The target is a 2,3-diketo-5-methylthio-1-phosphopentane phosphatase from the Cyanobacteriota/Melainabacteria group. The site combines strand and helix residues with their neighbouring loops, and the binder is a 124-residue nanobody.

Target sequence: MRKKIVVSDFDGTITKKDTLSKFLEDYADPRWLDIENDWRDGKFGSQECLTRQFALVPNLNPQMIDEFLDTVEIDKGFIPFANKAKENNVPVVILSDGLDYFINKILDKHNLDYINVITNHAYFNEYGKFIIEFPNDSSKCTNDAGTCKCKVVNNLKKLYETLYYVGDGASDFCVSKHPDVLFAKSGLAQYCKNNAINFIEYKTYDQLIDEVF

Starting nanobody: QVQLQESGGGLVQAGGSLRLSCATSTHNLKNYDSAWFRQAPGKEREFVAVLRAVGDITDYANSVKNRFTISRDNAKNTVYLQMNSLKPEDTAVYYCAADQPEYDLTDPSEVDNWGQGTQVTVSS

This is the structural model for those sequences.
């Protein structure tokens, strides 16, 4: 059995802000917020929400996304953490409700493309249309997010002695009791306090180095 | 769903070898669990081998252990099944599947979409 694995949320955990929300704020017709509110009210799941929100981006194309990605900031402490994990043969895995199209490009810019990414799939088809595919049946998991974080974490725990999870928000609530060690900030930290769930609070990713290594 | 293309099947004598390929142009297979299954005439689809994305962990059905090897070439975005010491009982249509670790790819019922597969025929 392998010793350690680190599973991490991406948006708001590795990136400083929610990447997809920021993209939509910058590029979509403001009606994208009405779609998000309807989603929060339970009118449809995350796949329909994202699909309809991205349809509100006029002339969506690869160059537009590339220009946006130049503005995305990551937690600078993640780079030394990831390097330390690589040196120790500890896998770091990104587990996200987001889109691989965005996440992979951000990782490439920081020479982190070796990191495994478990997320939803997006691409431009042969006609230049942006396609979002959700690989998972969300009926078995919270908020129809496509990728079920609970099931992934539970399956990975079978393969490793110690699973560390790093998160920040509501997408991580269902996972909060499953990891061997939970690092939480922001809304996830508050959720854990309110539900008497053990966690280690953090602000920046480099603070995790001494806890894991 | 990952759209995959199987290839490399054919007719081979017992004791021979074949290498099957499983590829896609749409997904980076390093981020997905990949598995091979097979279906012999009159039988249900059965698990053959799995390669898990995280940690490159492999597992095999008992019937193929030490004879078959699953691997991935990231540069070619291709998963392989190297089949050695082939037996007539290995005759089947072989299918590959890839999906996120949320699914148990050792269980054929967890596969939503099947390709056409590639026929392997082992003559005695």
């Amino acid at each position: 059995m392998r010793k350690k694995i680190v599973v991490s949320d991406f948006d708001g955990t590795i990136t400083k802000k929610d990447t997809l929300s920021k993209f939509l704020e910058d590029y979509a017709d403001p009606r994208w917020l009405d779609i998000e509110n309807d989603w929060r009210d339970g009118k449809f799941g995350s796949q329909e929400c994202l699909t309809r929100q991205f349809a509100l981006v006029p002339n969506l194309n690869p160059q537009m996304i590339d220009e946006f990605l130049d503005t995305v900031e990551i937690d600078k402490g993640f780079i030394p953490f990831a390097n330390k994990a690589k040196e120790n043969n500890v896998p770091v895995v990104i587990l996200s409700d987001g889109l691989d199209y965005f996440i992979n490009k951000i990782l490439d810019k920081h020479n982190l493309d070796y990191i495994n990414v478990i997320t939803n799939h997006a691409y431009f088809n042969e006609y230049g249309k942006f396609i979002i595919e959700f690989p998972n049946d969300s009926s078995k998991c919270t908020n129809d997010a496509g990728t079920c974080k609970c099931k992934v974490v539970n399956n990975l725990k079978k393969l490793y002695e110690t699973l560390y999870y790093v998160g920040d928000g509501a997408s991580d609530f269902c996972v909060s009791k499953h990891p061997d060690v939970l690092f939480a900030k922001s809304g996830l930290a508050q959720y854990c306090k309110n539900n008497a769930i053990n966690f280690i609070e953090y602000k920046t990713y480099d603070q995790l180095i001494d806890e894991v290594f | 769903q990952v759209q995959l293309q199987e290839s490399g099947g054919g007719l081979v004598q017992a004791g021979g070898s074949l290498r099957l390929s499983c590829a896609t142009s749409t997904h980076n297979l390093k981020n997905y669990d990949s598995a091979w299954f097979r279906q012999a005439p009159g039988k249900e689809r059965e698990f053959v081998a799995v390669l898990r994305a995280v940690g490159d962990i492999t597992d095999y059905a008992n019937s193929v252990k030490n004879r078959f090897t699953i691997s991935r070439d990231n540069a070619k975005n291709t998963v392989y099944l190297q089949m050695n010491s082939l037996k007539p009982e290995d005759t089947a249509v072989y299918y590959c599947a890839a999906d996120q670790p949320e699914y148990d790819l050792t269980d054929p019922s967890e596969v939503d979409n099947w390709g056409q597969g590639t026929q392997v025929t082992v003559s005695s």

All structures and outcomes here are computed, and none is experimentally confirmed. Numbering runs sequentially along each chain, without an antibody scheme. Initially, CDR1 meets the target's D113–V117 stretch and H121, CDR2 rests against its V93, L159 and Y160, and CDR3 reaches its I118, N136 and N155.

The first mutant pairs P101→T with E102→D in CDR3, and judged against the starting design, it confers diminished predicted binding. Threonine trades the target's I118 for V152 and L156, while the shorter acid keeps its hydrogen bond to target N136 but no longer reaches C148. Either change could be responsible, and neither is kept.

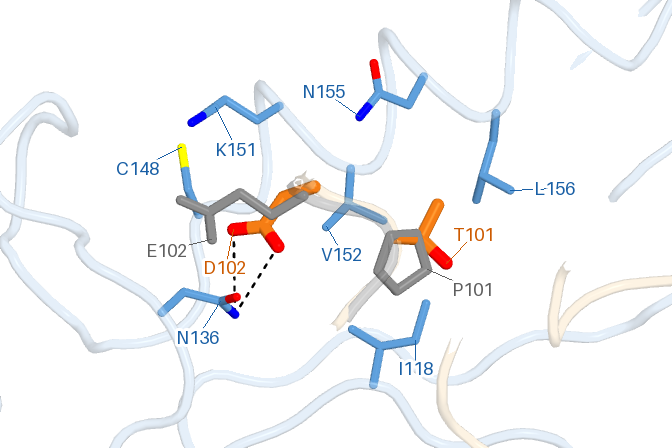
P101→T and E102→D, with old side chains gray, new ones orange and target residues, including I118, N136 and C148, blue. The close-ups each come from a single predicted structure, whose polar contacts are dashed; the text counts only contacts that most of the models share.

The CDR2 pair V54→E and I57→P appears highly detrimental to predicted binding. The valine lies among the target's I5, V93, L156 and Y160, and the isoleucine against its L159, but the mutant cannot be placed reliably. A charge in that greasy patch or a proline constraining the loop could each be at fault.

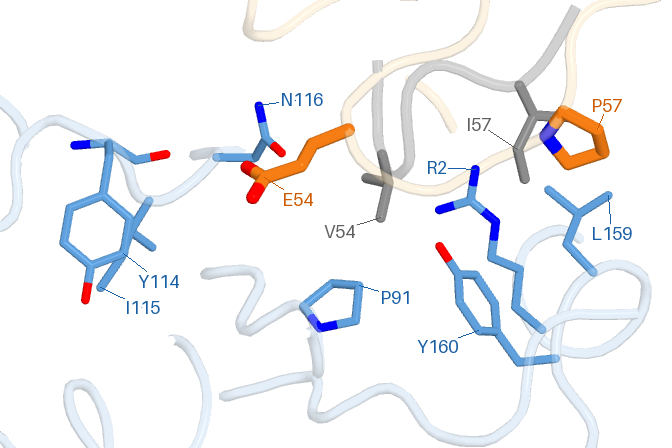
V54→E and I57→P, overlaid on the earlier pose near target P91, L159 and Y160.

With Y103→K in place in CDR3, predicted binding rises sharply, and this becomes the current lead. Tyrosine hydrogen-bonds to the backbone of target P135; lysine bonds to N136 instead, while still lying against it. The binder's Q1 also gains contact with target E133. A flexible amine may suit this polar loop better than a bulky ring.

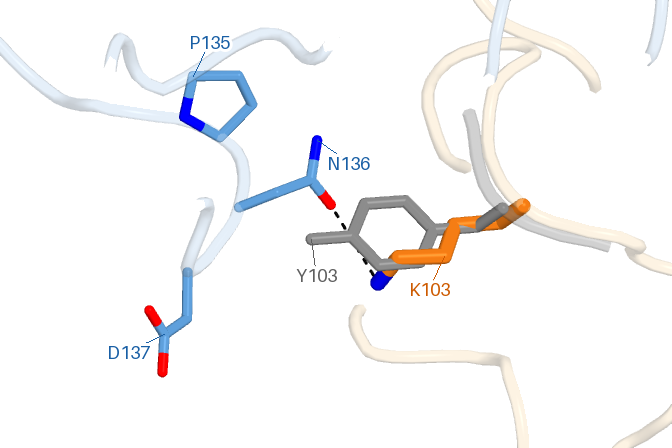
Y103→K beside target P135, N136 and D137.

Following N31→Y in CDR1 and A53→T in CDR2, modelled binding is greatly reduced. The binder's N31 hydrogen-bonds to target N116 and the V117 backbone, and its A53 grazes that same N116. No dependable pose emerges for the mutant, so crowding by the two larger side chains is only an inference.

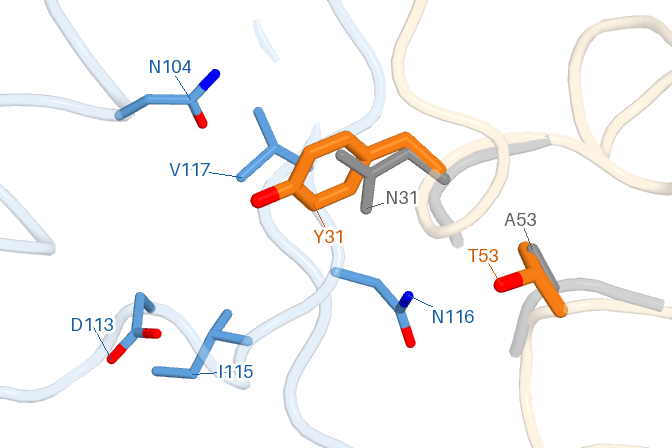
N31→Y and A53→T, superimposed on the earlier pose by target N116 and V117.

Judged against the current lead, R52→A in CDR2 confers weaker predicted binding. Arginine leans on the target's L159, whereas alanine makes no lasting contact. The binder's V54 picks up target N116, apparently without making up for the missing side chain.

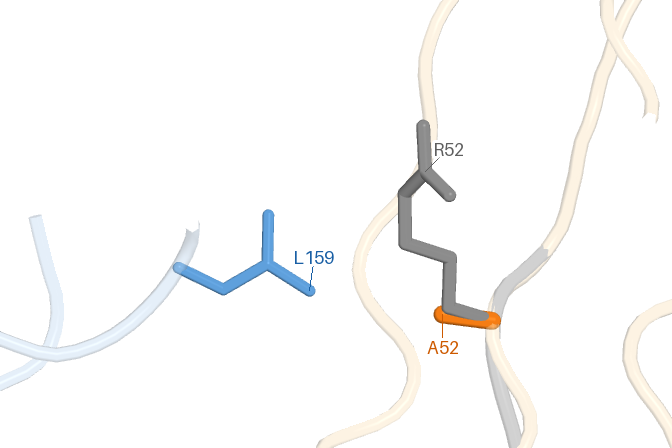
R52→A next to target L159.

K103→D appears detrimental to computed binding. Aspartate forms a salt bridge with target K151 but gives up the lysine's hydrogen bond and packing with N136, and the binder's Q1 loses target E133. An attractive new charge pair need not repay the contacts it replaces, and lysine stays.

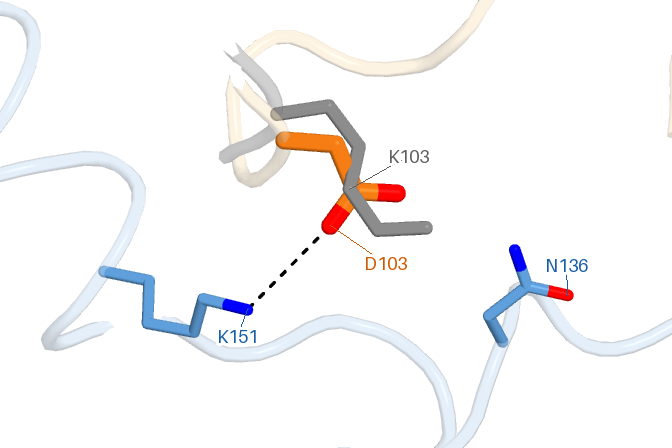
K103→D with target N136 and K151.

With H27→F in CDR1, predicted binding falls. Histidine rests against the target's H121, while phenylalanine finds no stable partner, suggesting that an aromatic ring alone is insufficient. The effect spreads: binder Q1 loses target E133 and F134, and binder K103 loses its hydrogen bond to target N136.

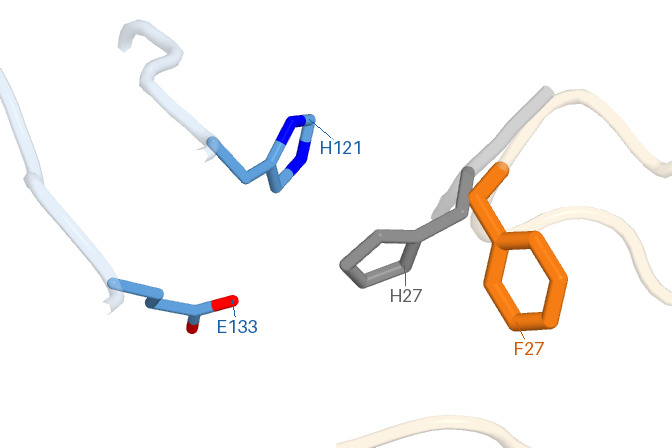
H27→F near target H121 and E133.

Following G55→E in CDR2 and E102→R in CDR3, predicted binding is enhanced, and both join the current lead. Glycine offers just a backbone hydrogen bond to target R2; glutamate lies against the target's P91 and Y160 and hydrogen-bonds to the latter. At binder position 102, arginine gives up a bond to the target's C148 backbone, keeps the one to N155 and forms a salt bridge with D137. Both changes offer plausible gains, and their contributions cannot be separated.

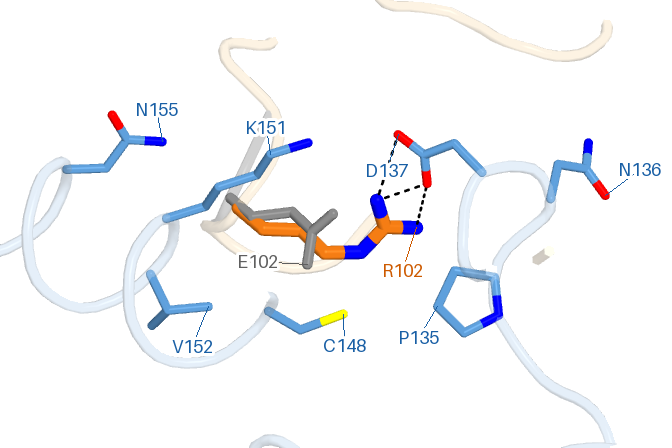
E102→R among target P135, D137, C148 and N155.

Compared with that new lead, N31→Y with N113→H in CDR3 confers greatly diminished predicted binding, and the mutant has no trustworthy placement. The binder's N113 only brushes target N136, whereas its N31 hydrogen-bonds to target N116 and V117. Tyrosine is the common suspect in two large losses, though it is never tested alone.

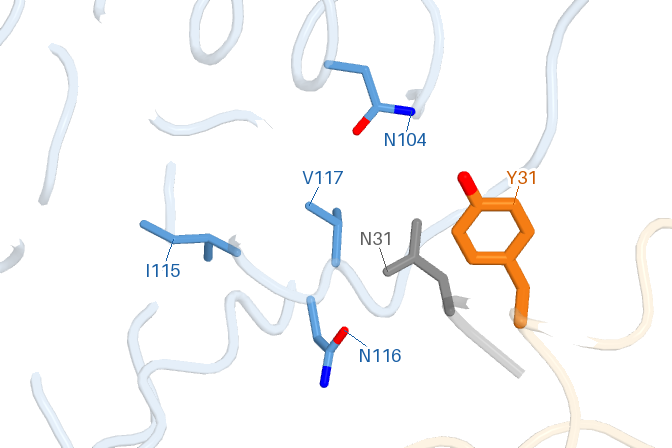
N31→Y beside target I115, N116 and V117.

D112→S in CDR3 appears inconsequential for predicted binding. Aspartate sits against target N136, and serine only skims N136 and D137. That contact seems peripheral, and the current lead keeps its aspartate.

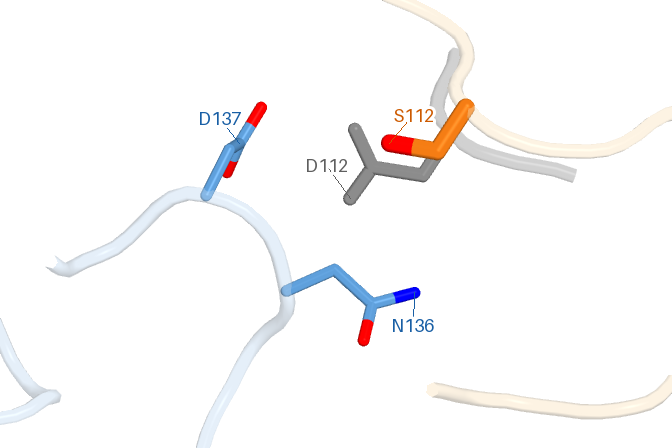
D112→S near target N136 and D137.

With A53→V in CDR2, modelled binding stays about level. Valine turns a glancing touch on target N116 into proper packing, while binder R52 and V54 gain target L159 and I5, respectively. The extra contacts bring no clear benefit, so alanine remains.

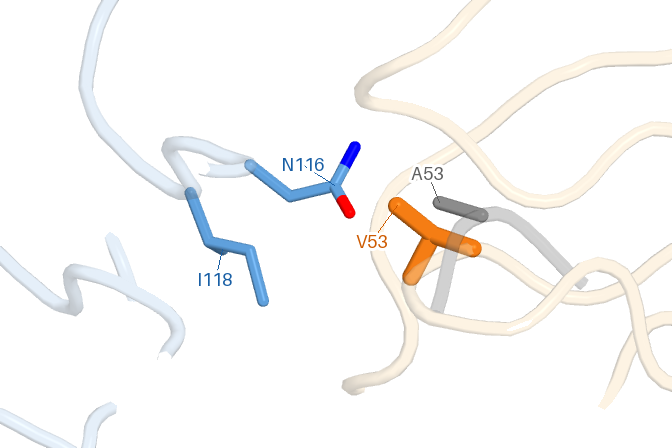
A53→V with target N116 and I118.

Following R102→K, predicted binding is essentially unaltered. Lysine preserves the salt bridge to target D137 and the backbone hydrogen bond to N155, exchanging packing on K151 for C148. Either long, positive side chain seems to serve, and arginine is retained.

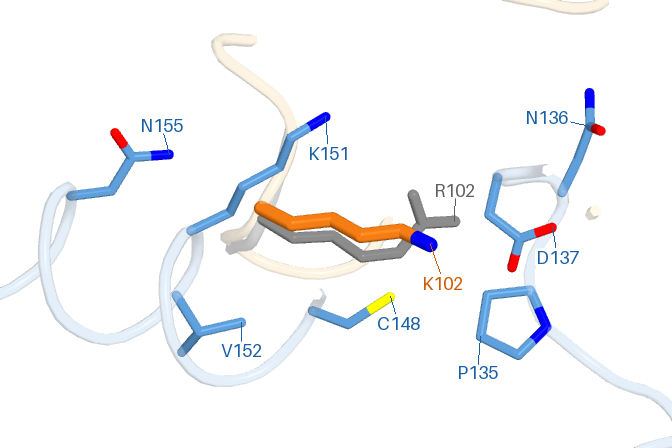
R102→K among target D137, C148, K151 and N155.

Against the current lead, I57→F in CDR2 with N113→F in CDR3 confers diminished computed binding. Isoleucine touches the target's R2, L159 and Y160, but its replacement keeps only R2. The binder's F113 finds no consistent partner, although its Q100 gains a hydrogen bond to target T147. Lost CDR2 packing is a plausible cause, but it is not isolated.

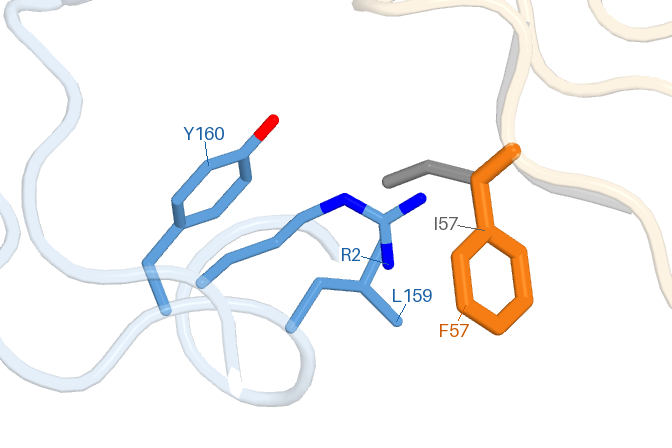
I57→F by target R2, L159 and Y160.

T26→Q in CDR1 appears neutral for predicted binding and is not kept. Both residues hydrogen-bond to target H121 through their backbone, which probably explains why swapping the side chain matters little.

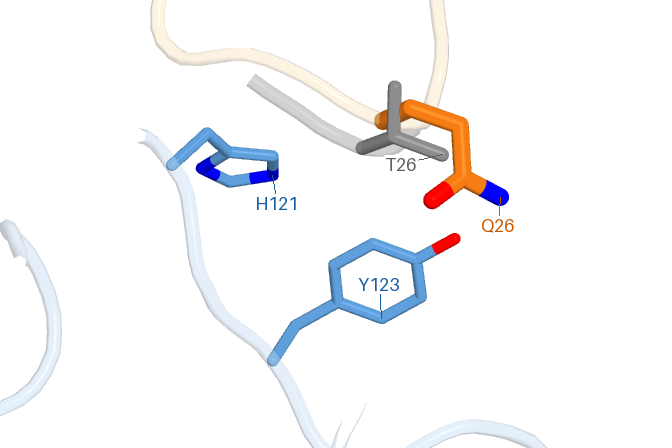
T26→Q near target H121 and Y123.

With A53→P in place, predicted binding falls steeply, and no reliable pose remains. Alanine scarcely meets target N116, and valine is tolerated here, so bulk is an unlikely explanation. Proline restricts the backbone and removes its amide hydrogen, which may distort CDR2.

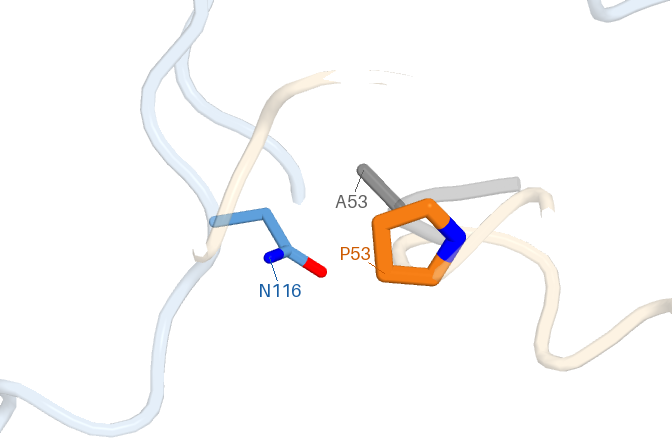
A53→P, overlaid on the earlier pose beside target N116.

Following P101→I in CDR3, modelled binding is enhanced, and the change enters the current lead. Isoleucine keeps proline's contact with target I118 and its backbone bond to N155, and adds V152 and L156. The earlier threonine reached those two but let go of I118. Spanning all three hydrophobic residues probably outweighs losses elsewhere, including the hydrogen bond from binder Q100 to target T119.

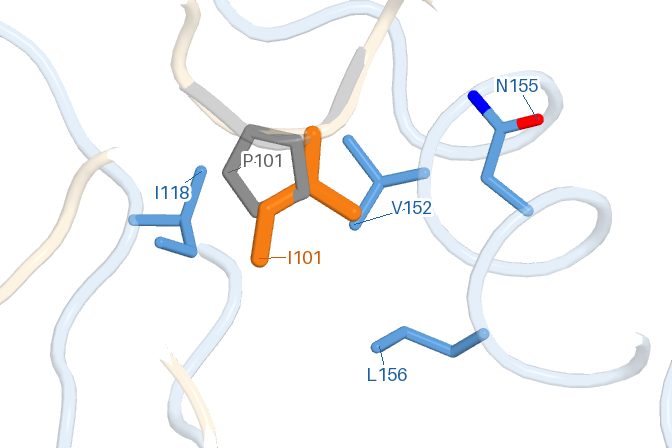
P101→I among target I118, V152, N155 and L156.

Judged against this lead, R52→V confers much weaker predicted binding. Valine touches target L159 as arginine does, and binder I57 even regains contact with that leucine. The contacts do not explain the loss.

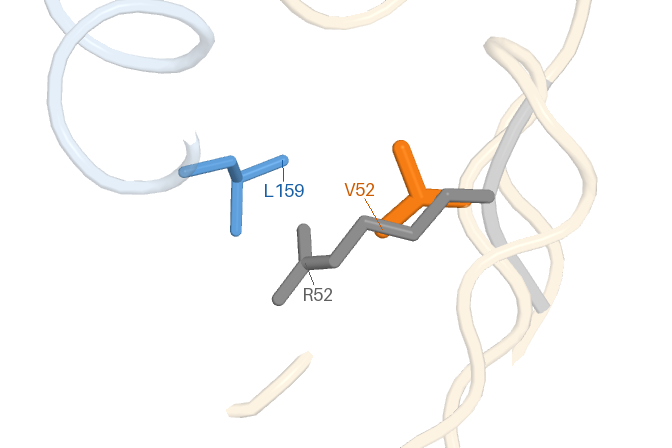
R52→V beside target L159.

V54→I in CDR2 appears inconsequential for computed binding. Both side chains nestle against the target's P91 and V93, and isoleucine also reaches N116. The patch seems to accept an extra carbon without rewarding it, so valine stays.

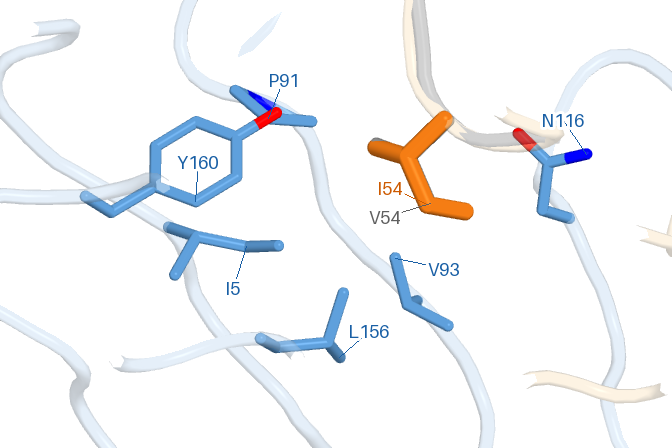
V54→I with target P91, V93 and N116.

The best design overall carries G55→E, P101→I, E102→R and Y103→K. Its predicted binding is far better than that of the starting nanobody, and its interface is modelled with confidence.

Final nanobody: QVQLQESGGGLVQAGGSLRLSCATSTHNLKNYDSAWFRQAPGKEREFVAVLRAVEDITDYANSVKNRFTISRDNAKNTVYLQMNSLKPEDTAVYYCAADQIRKDLTDPSEVDNWGQGTQVTVSS

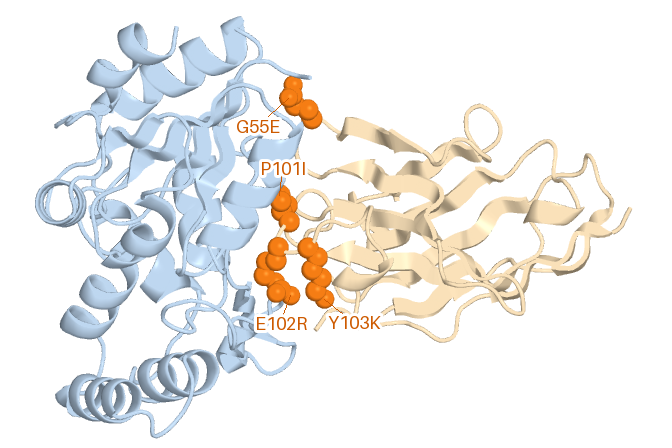
The whole final complex, with the target pale blue, the binder pale orange and side chains differing from the start as orange spheres.

For this target, the predictions favor aliphatic packing bordered by polar contacts. In the binder's CDR3, that means isoleucine at 101 to span target I118, V152 and L156, arginine or lysine at 102 near the target's N136 loop, and lysine over tyrosine or aspartate at 103. The structural reasons for those positive charges are tentative, since neither binder K103 nor the bridge to target D137 features among the final design's main contacts.

In CDR2, they favor arginine at 52, alanine or valine at 53, and valine or isoleucine at 54 against target P91 and V93. Paired changes also support isoleucine at 57 and glutamate at 55, which ends up forming a salt bridge with target R2 and a hydrogen bond with Y160. In CDR1, they favor keeping H27 against target H121, along with K30 and N31, which hydrogen-bond along the target's D113–V117 stretch.

The binder changes to avoid are alanine or valine at 52, proline at 53 and phenylalanine at 27. On the less certain evidence of double mutants, the predictions also disfavor tyrosine at 31, glutamate at 54, and proline or phenylalanine at 57.